Scientist: The site is mostly β-strand, with greasy side chains lying among polar and charged ones. How does a binder cover the first kind without leaving the second short of partners? The target is the dipteran protein CSON005956, or possibly one domain of it, and the binder is a nanobody, numbered sequentially along its chain.

Target: MTLARNVTALSGKSAYLSCRVINLGNKTVSFVRHRDLHILTVGTYTYTSDQRFTATYHRDINEWTLQIKWAQKRDAGAYECQISTQPVKSFSIDLNIVGKLHIKQKKISSSNFYLVEY

Starting nanobody: QVQLVETGGGSVQAGDSLTLSCAASERISSLSAMGWYRQVPGKEREPVAALNINTGKTNYADSVEGRFTISRDNAKNTMYLRMSSLKPEDTAVYYCAALLLTSSGKVYKYWGQGTQVTVSS

Predicted structure:
């Protein structure tokens, strides 16, 4: 069973996409950008030439986090953390990128400062 | 090694439909993702459609959203791109692509040879 997440980040700021993986063993977590099947990270190594992408592992909570520095509108879309099981297991994360005005409007409407982001 | 072979390309008129096929040498169910790209001479290869094999999630380029549909048939071990309402700007060589994530954690991307699609006004 695959869980999908939605993450919202401000344009120009870092976006954080997380995938919690329990009982990983010796398997590898890779982050892939779905729209073009571009391999971003393999384990903690940045596989892509785009240096804005880094992946870290948070051992205490079994969480793999992809950071996208200076996220832009073109970075919006689906990302997948893929686990090297047989067959492969995937978890999808939808990234939304918003401008500062959008965040301001949302804070006013909901009486909150903005939606939770990662 | 995964081999991918595209078929179904050809010449059509604007507004016509065309379906591309991509046969894979490995079981599609063992891949992590598949997709379609296209390339116009002198330009970079661009993504058109993607399919996550595990979840079935699809993604489309803005220029083809609502007109193109990616699908698969596991029994025939074939991925498809159904293209409708074709426009002259859809003229390109179309490539099938696949991702393989091995049990050892290695990630490979494979490409087909390409098939020409030409749309006349």

Colleague: The target's strands present V32, L37, I39 and V42 alongside E80, Q82 and D94, while its loops supply H34, R35, D36 and V88. Every structure and outcome here is computed, with no laboratory measurement behind it. Each mutant is compared with the best design so far, the reference.

Scientist: How does L99N/G105A, both in the binder's CDR3, affect the favourability of binding?

Colleague: It is predicted to fall sharply. L99 rests on the target's V32 and I39, while G105 only grazes T28, V42 and S84. The mutant has no reliable pose. A polar amide plausibly suits that greasy patch poorly, but either replacement could be responsible.

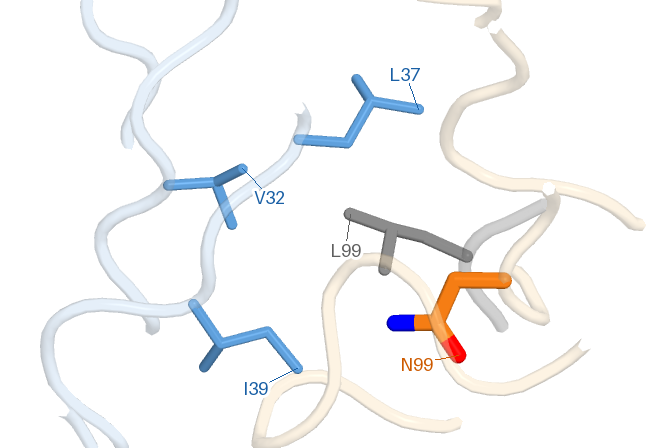
L99N, overlaid on the reference pose near V32, L37 and I39, with the old side chain gray, the new one orange and target residues blue. Only one of the repeated predictions is pictured each time, with dashes for its possible hydrogen bonds; the description keeps to bonds found in a majority of the models.

Scientist: Rate G35Y/T55R as positive, negative or null for affinity.

Colleague: Strongly negative, by prediction. G35 in CDR1 brushes the target's L37, and T55 in CDR2 lies against its T2. Both replacements add bulk and may crowd the interface, but they come together and yield no dependable complex, so neither can be singled out.

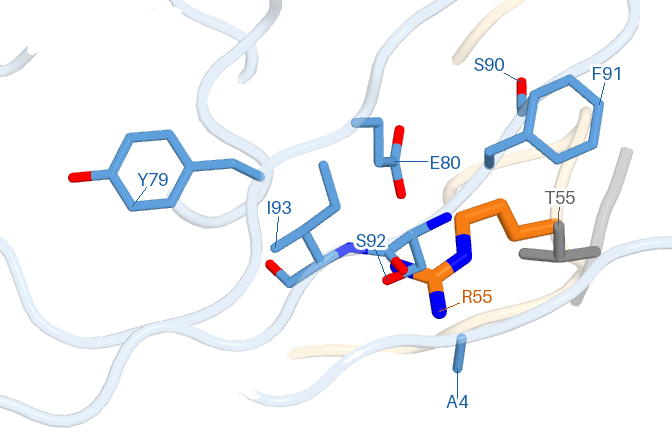
T55R, overlaid on the reference pose, with the target's E80, S90, F91 and S92.

Scientist: Is N59S/L101A tolerated without loss of affinity?

Colleague: No, predicted affinity is lost. N59 in CDR2 leans on the target's H34 and R35, and L101 in CDR3 covers Q82, I83, S84 and V88. The mutant's placement is uncertain. Shortening both side chains may leave too little contact surface, though their shares are unknown.

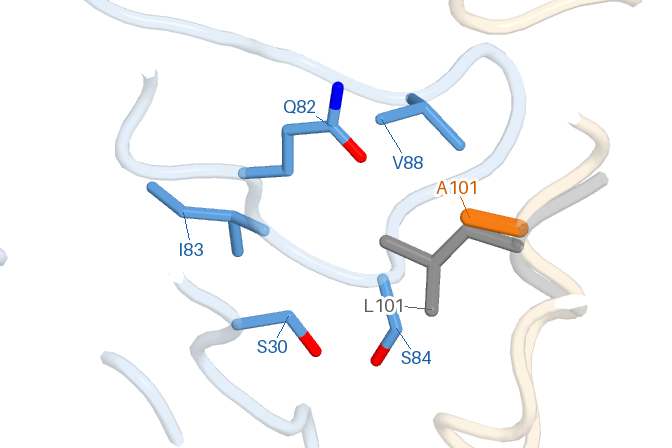
L101A with the target's Q82, I83, S84 and V88.

Scientist: Does K109P leave binding better or worse than the reference?

Colleague: Much worse, as modelled. K109 in CDR3 hydrogen-bonds to the target backbone at D36 and L37 and lies along the L37 side chain. Proline cannot donate hydrogen bonds and constrains its own backbone, which may be why no convincing pose emerges.

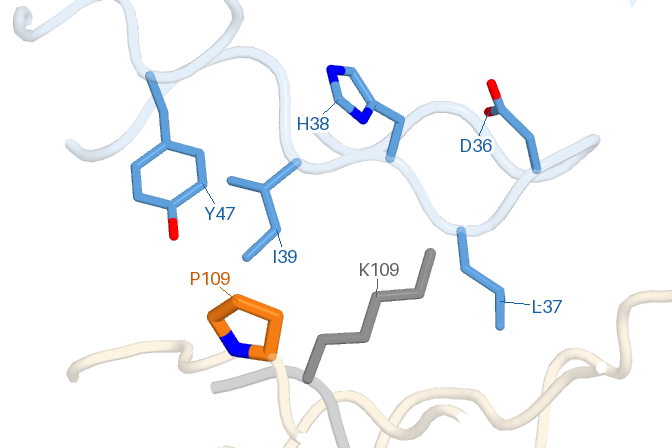
K109P with the target's D36, L37, H38 and I39.

Scientist: Does the A50G mutant gain or lose affinity?

Colleague: It is expected to lose affinity. The methyl of A50 in CDR2 nestles against the target's H34 and L37. Glycine removes it and loosens the backbone, and either effect could explain why the complex becomes uncertain.

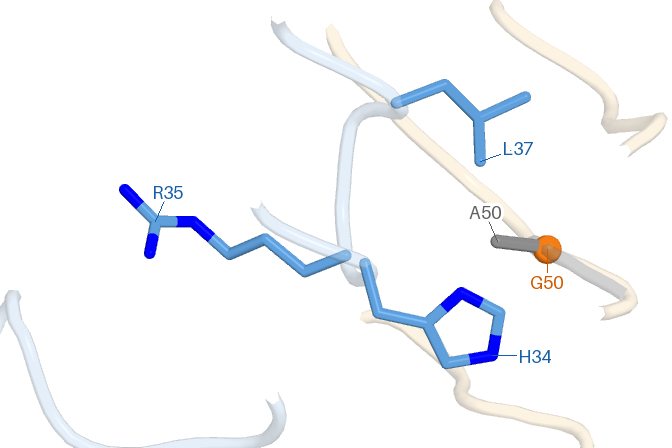
A50G, overlaid on the reference pose, with the target's H34, R35 and L37.

Scientist: What does K109L do to the favourability of binding?

Colleague: It goes down in the prediction, though less than with proline. There is again no trustworthy pose. Leucine could still offer a greasy surface to the target's L37, but it has no amino group for the backbone carbonyls, so I infer that lysine's polar tip matters.

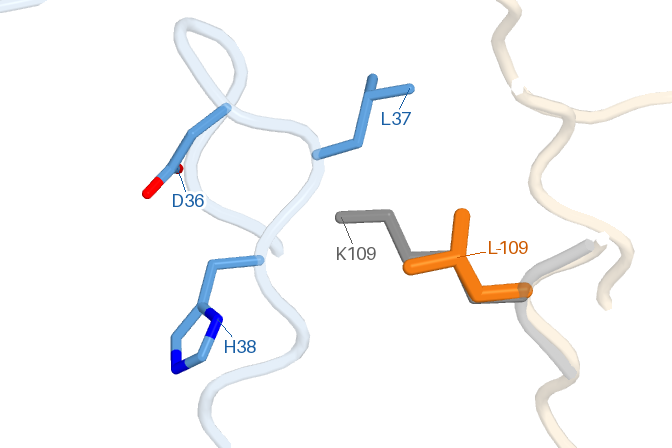
K109L with the target's D36, L37 and H38.

Scientist: Is N54M/K109S positive, negative or null?

Colleague: Strongly negative for predicted affinity. N54 in CDR2 touches the target's V88 and hydrogen-bonds to its backbone. Methionine lacks that amide, and serine lacks the reach of K109. No firm pose results. Losing lysine could suffice, so this says little about methionine itself.

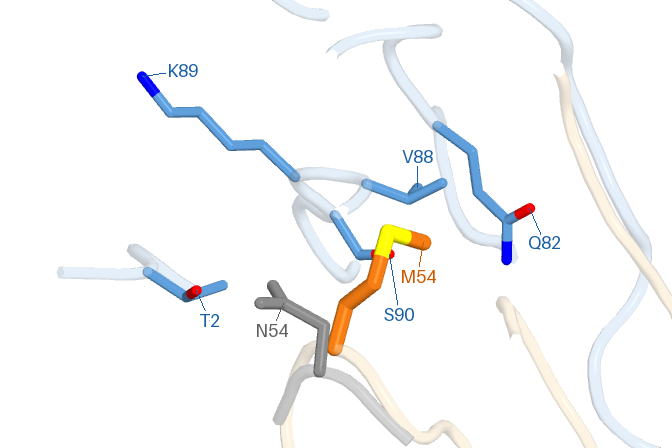
N54M, overlaid on the reference pose, with the target's V88, K89 and S90.

Scientist: Is K106W tolerated?

Colleague: Yes, and predicted affinity even improves greatly. Neither lysine nor tryptophan at this CDR3 position holds a steady contact with the target here, so the contacts don't explain the gain. The ring might influence the loop's shape. This mutant becomes the reference.

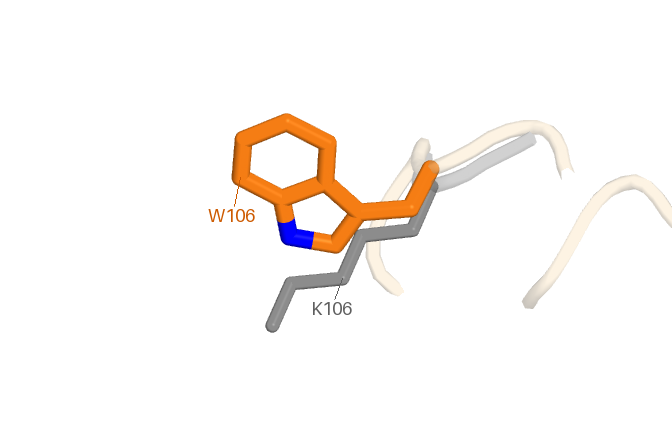
K106W, with no target residue close enough to be drawn.

Scientist: Tell me whether N54Q leaves the nanobody holding the target more or less tightly than the reference does.

Colleague: More tightly, as computed. In the current reference, the binder's N54 hydrogen-bonds to the target's S90 and V88 backbone, and touches K89 and S90. Glutamine trades all this for packing against V88. Its extra methylene may suit the valine, though the contacts alone would hardly suggest a gain. N54Q is carried forward with K106W.

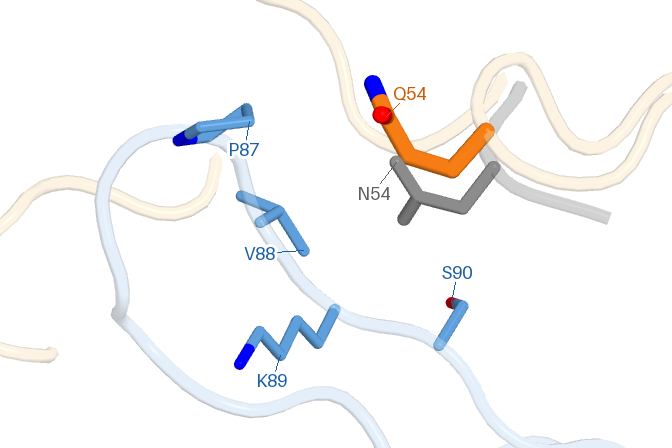
N54Q with the target's P87, V88, K89 and S90.

Scientist: Does T55S gain or lose affinity against that reference?

Colleague: It loses a great deal of predicted affinity. T55 in CDR2 now sits against the target's S90, whereas serine makes no lasting contact. The binder's Q54 also loses its packing on V88, and K57 its packing on H34, although N52 gains a backbone hydrogen bond to H34. Threonine's methyl seems to help seat the whole loop.

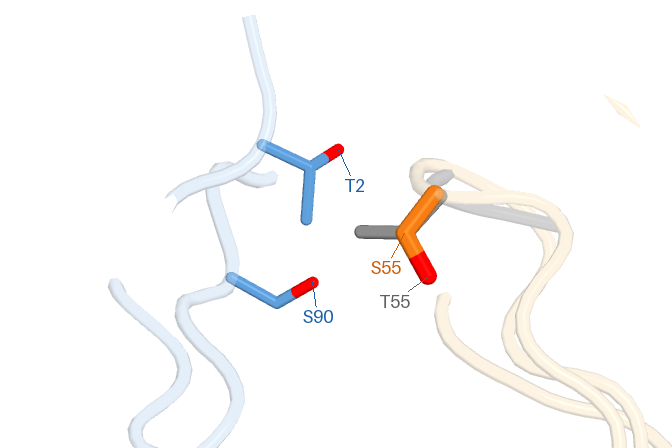
T55S with the target's T2 and S90.

Scientist: How is the favourability of binding affected by N52M?

Colleague: It is essentially unaffected in the prediction. N52 in CDR2 hydrogen-bonds to the target's E80 and S90, while methionine instead packs against H34, L37 and E80. The binder's T55 picks up a bond to E80, but A50 and K57 lose contacts with H34, and K109 its bond to L37. The exchanges appear to cancel, and the reference keeps asparagine.

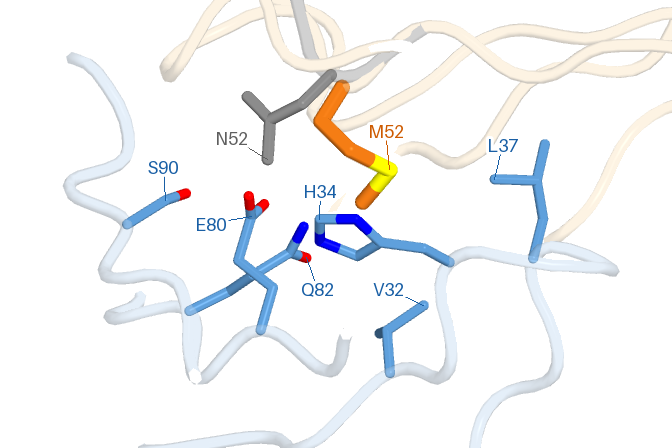
N52M with the target's H34, L37, E80 and S90.

Scientist: How would you rate L99F for affinity?

Colleague: Very negative, most likely, going by the prediction. L99 in CDR3 fits among the target's V32, L37 and I39. Phenylalanine is also hydrophobic, but larger and flat, and the mutant finds no credible pose. The patch seems to select for shape as well as greasiness.

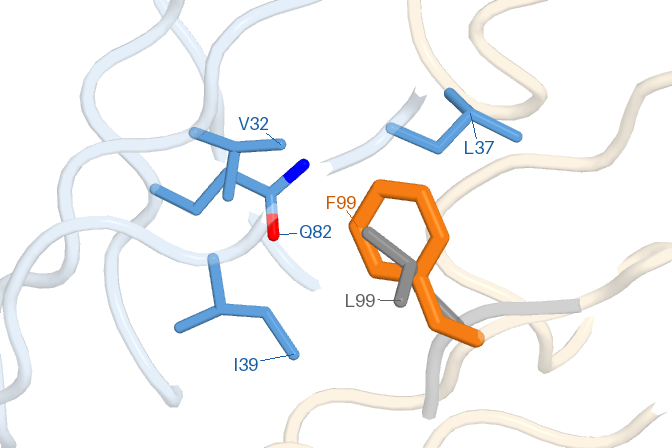
L99F with the target's V32, L37, I39 and Q82.

Scientist: Is N59K tolerated without a loss?

Colleague: No, modelled affinity drops steeply. N59 in CDR2 lies against the target's R35, so lysine would bring one positive charge close to another. Repulsion or extra length is a reasonable guess, but the pose is too uncertain to confirm either.

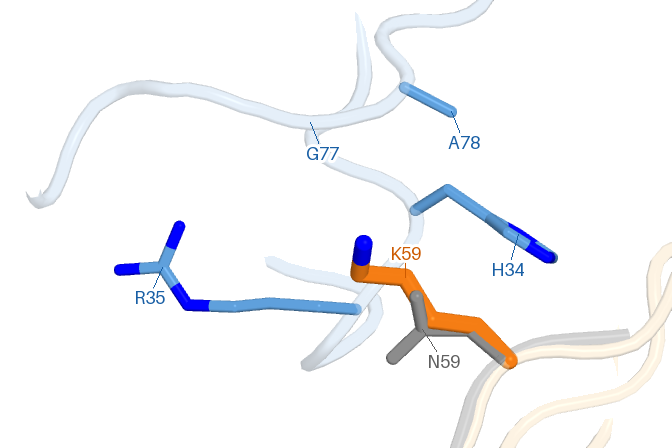
N59K, overlaid on the reference pose, with the target's H34, R35 and A78.

Scientist: Is binding better or worse with G105D?

Colleague: Far worse, by prediction, and the complex is no longer well defined. G105 in CDR3 skims the target's T28, S30, V42 and S84, none of which offers a countercharge. There may be little room for a side chain, or the loop may need glycine's flexibility. Either would also fit the earlier mutant containing G105A.

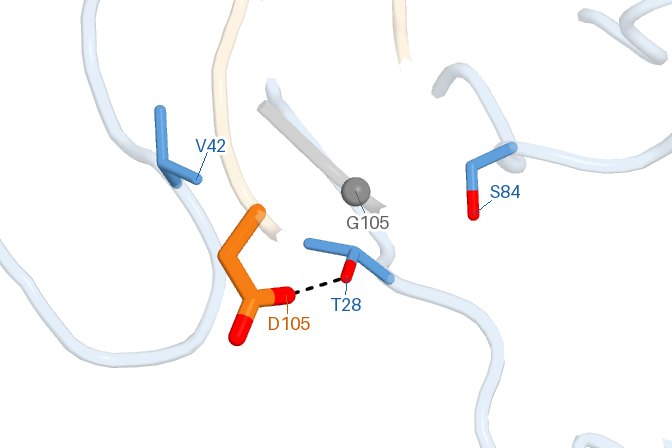
G105D with the target's T28, V42 and S84.

Scientist: Does L101T/V107P, both in CDR3, gain or lose affinity?

Colleague: It gains predicted affinity. T101 keeps leucine's contacts with the target's S84 and V88, gives up Q82 and I83, and adds a backbone hydrogen bond to Q86, as does its neighbour T102. P107 covers I39 and V42 just as valine does. Elsewhere, the binder's A50 gains R35 and Q54 gains P87, while A50 and L99 leave L37 and S32 loses its bond to Q82.

Proline may stiffen the loop and threonine may let it approach Q86, but neither replacement can take the credit alone. Both enter the reference.

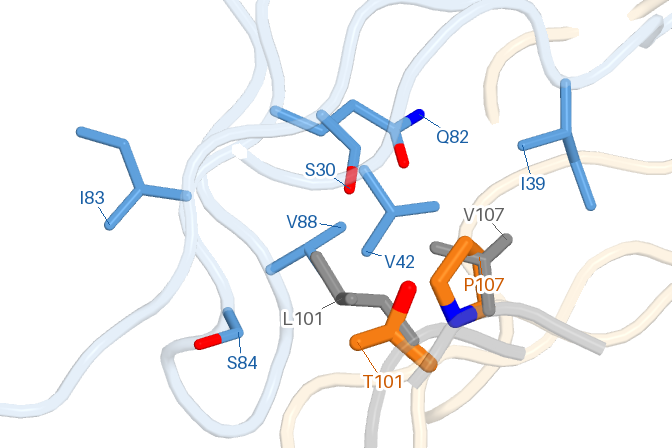
L101T/V107P with the target's I39, V42, Q82, S84 and V88.

Scientist: What happens to the favourability of binding with G35L?

Colleague: It is computed to go down heavily, with no settled pose. G35 in CDR1 makes only glancing contact with the target's L37. Leucine here, like tyrosine in the earlier pair, probably needs more space than exists.

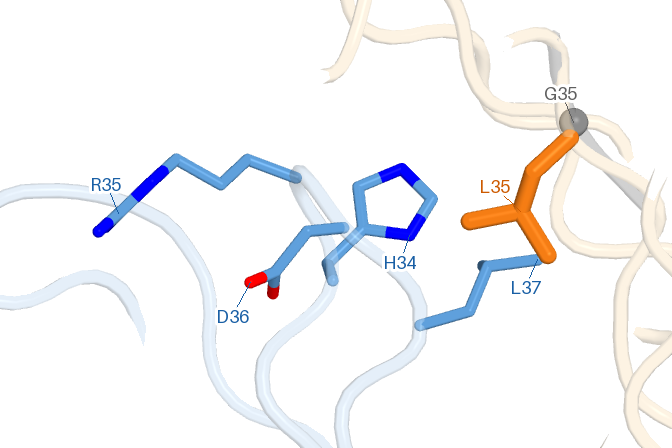
G35L, overlaid on the reference pose, with the target's H34, R35, D36 and L37.

Scientist: Rate L51D as positive, negative or null.

Colleague: Strongly negative for expected affinity. Both residues at this CDR2 position hardly reach the target's H34, and the only contact lost is between the binder's A50 and the target's R35. That explains little. This position usually faces into a nanobody's core, where a charge could unsettle the base of the loop.

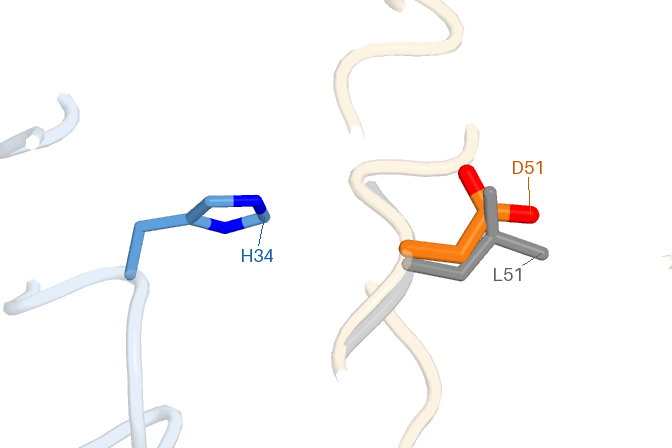
L51D with the target's H34.

Scientist: Is T102D tolerated?

Colleague: Yes, with predicted affinity about unchanged. This CDR3 residue bonds to the target's Q86 through its backbone, and aspartate does the same, which probably explains the tolerance. The binder's A50 and L99 regain L37 without evident benefit. The reference keeps threonine.

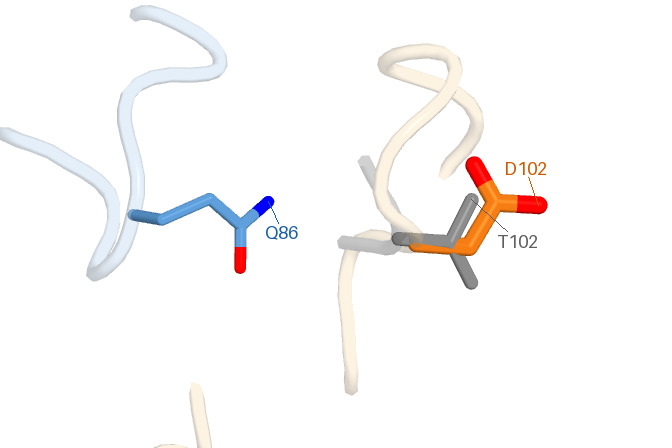
T102D with the target's Q86.

Scientist: Does N52F leave binding better or worse?

Colleague: Neither, as modelled binding looks about equal. The CDR2 ring gives up asparagine's bonds to the target's E80 and S90 and spreads over V32, H34, L37 and E80. The binder's A50 and L99 gain L37, and N59 gains H34, but A50 loses H34 and R35, and K57 its backbone bond to H34. As with methionine, packing seems to offset the lost hydrogen bonds, and the reference stays.

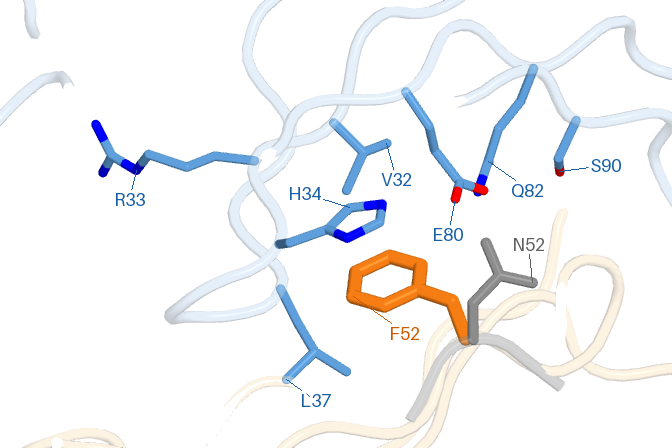
N52F with the target's V32, H34, L37, E80 and S90.

Scientist: Which design comes out best overall?

Colleague: The one carrying N54Q/L101T/K106W/V107P. Its modelled interface is confident, and it is predicted to bind far better than the start. In this complex the binder's W106 does reach the target, lying against V42, Y45 and Y47.

Final nanobody: QVQLVETGGGSVQAGDSLTLSCAASERISSLSAMGWYRQVPGKEREPVAALNIQTGKTNYADSVEGRFTISRDNAKNTMYLRMSSLKPEDTAVYYCAALLTTSSGWPYKYWGQGTQVTVSS

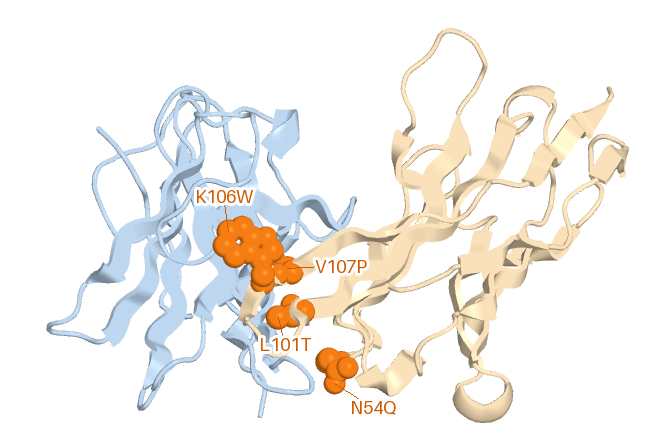
The final complex, with the target pale blue, the binder pale orange and the side chains that differ from the start as orange spheres.

Scientist: So what does this target want from a binder?

Colleague: The predictions favor closely fitted hydrophobic cover with polar anchors around it. In CDR3, that means leucine at 99 on the target's V32 and I39, tryptophan at 106, and lysine at 109 bonding to the D36 backbone. Threonine at 101 and proline at 107 are favored as a pair, with the loop's backbone meeting Q86.

In CDR2, they favor alanine at 50 against the target's H34, glutamine at 54 against P87 and V88, and threonine at 55. The binder's K57 forms a salt bridge with the target's D94, and framework Y37 bonds to the D36 backbone, though neither is tested by replacement. Position 52 accepts an amide or a larger hydrophobe, and 102 accepts threonine or aspartate.

The predictions disfavor bulk at binder position 35, phenylalanine at 99, aspartate at 51 or 105, lysine at 59 beside the target's R35, trimming A50 or T55, and giving up K109.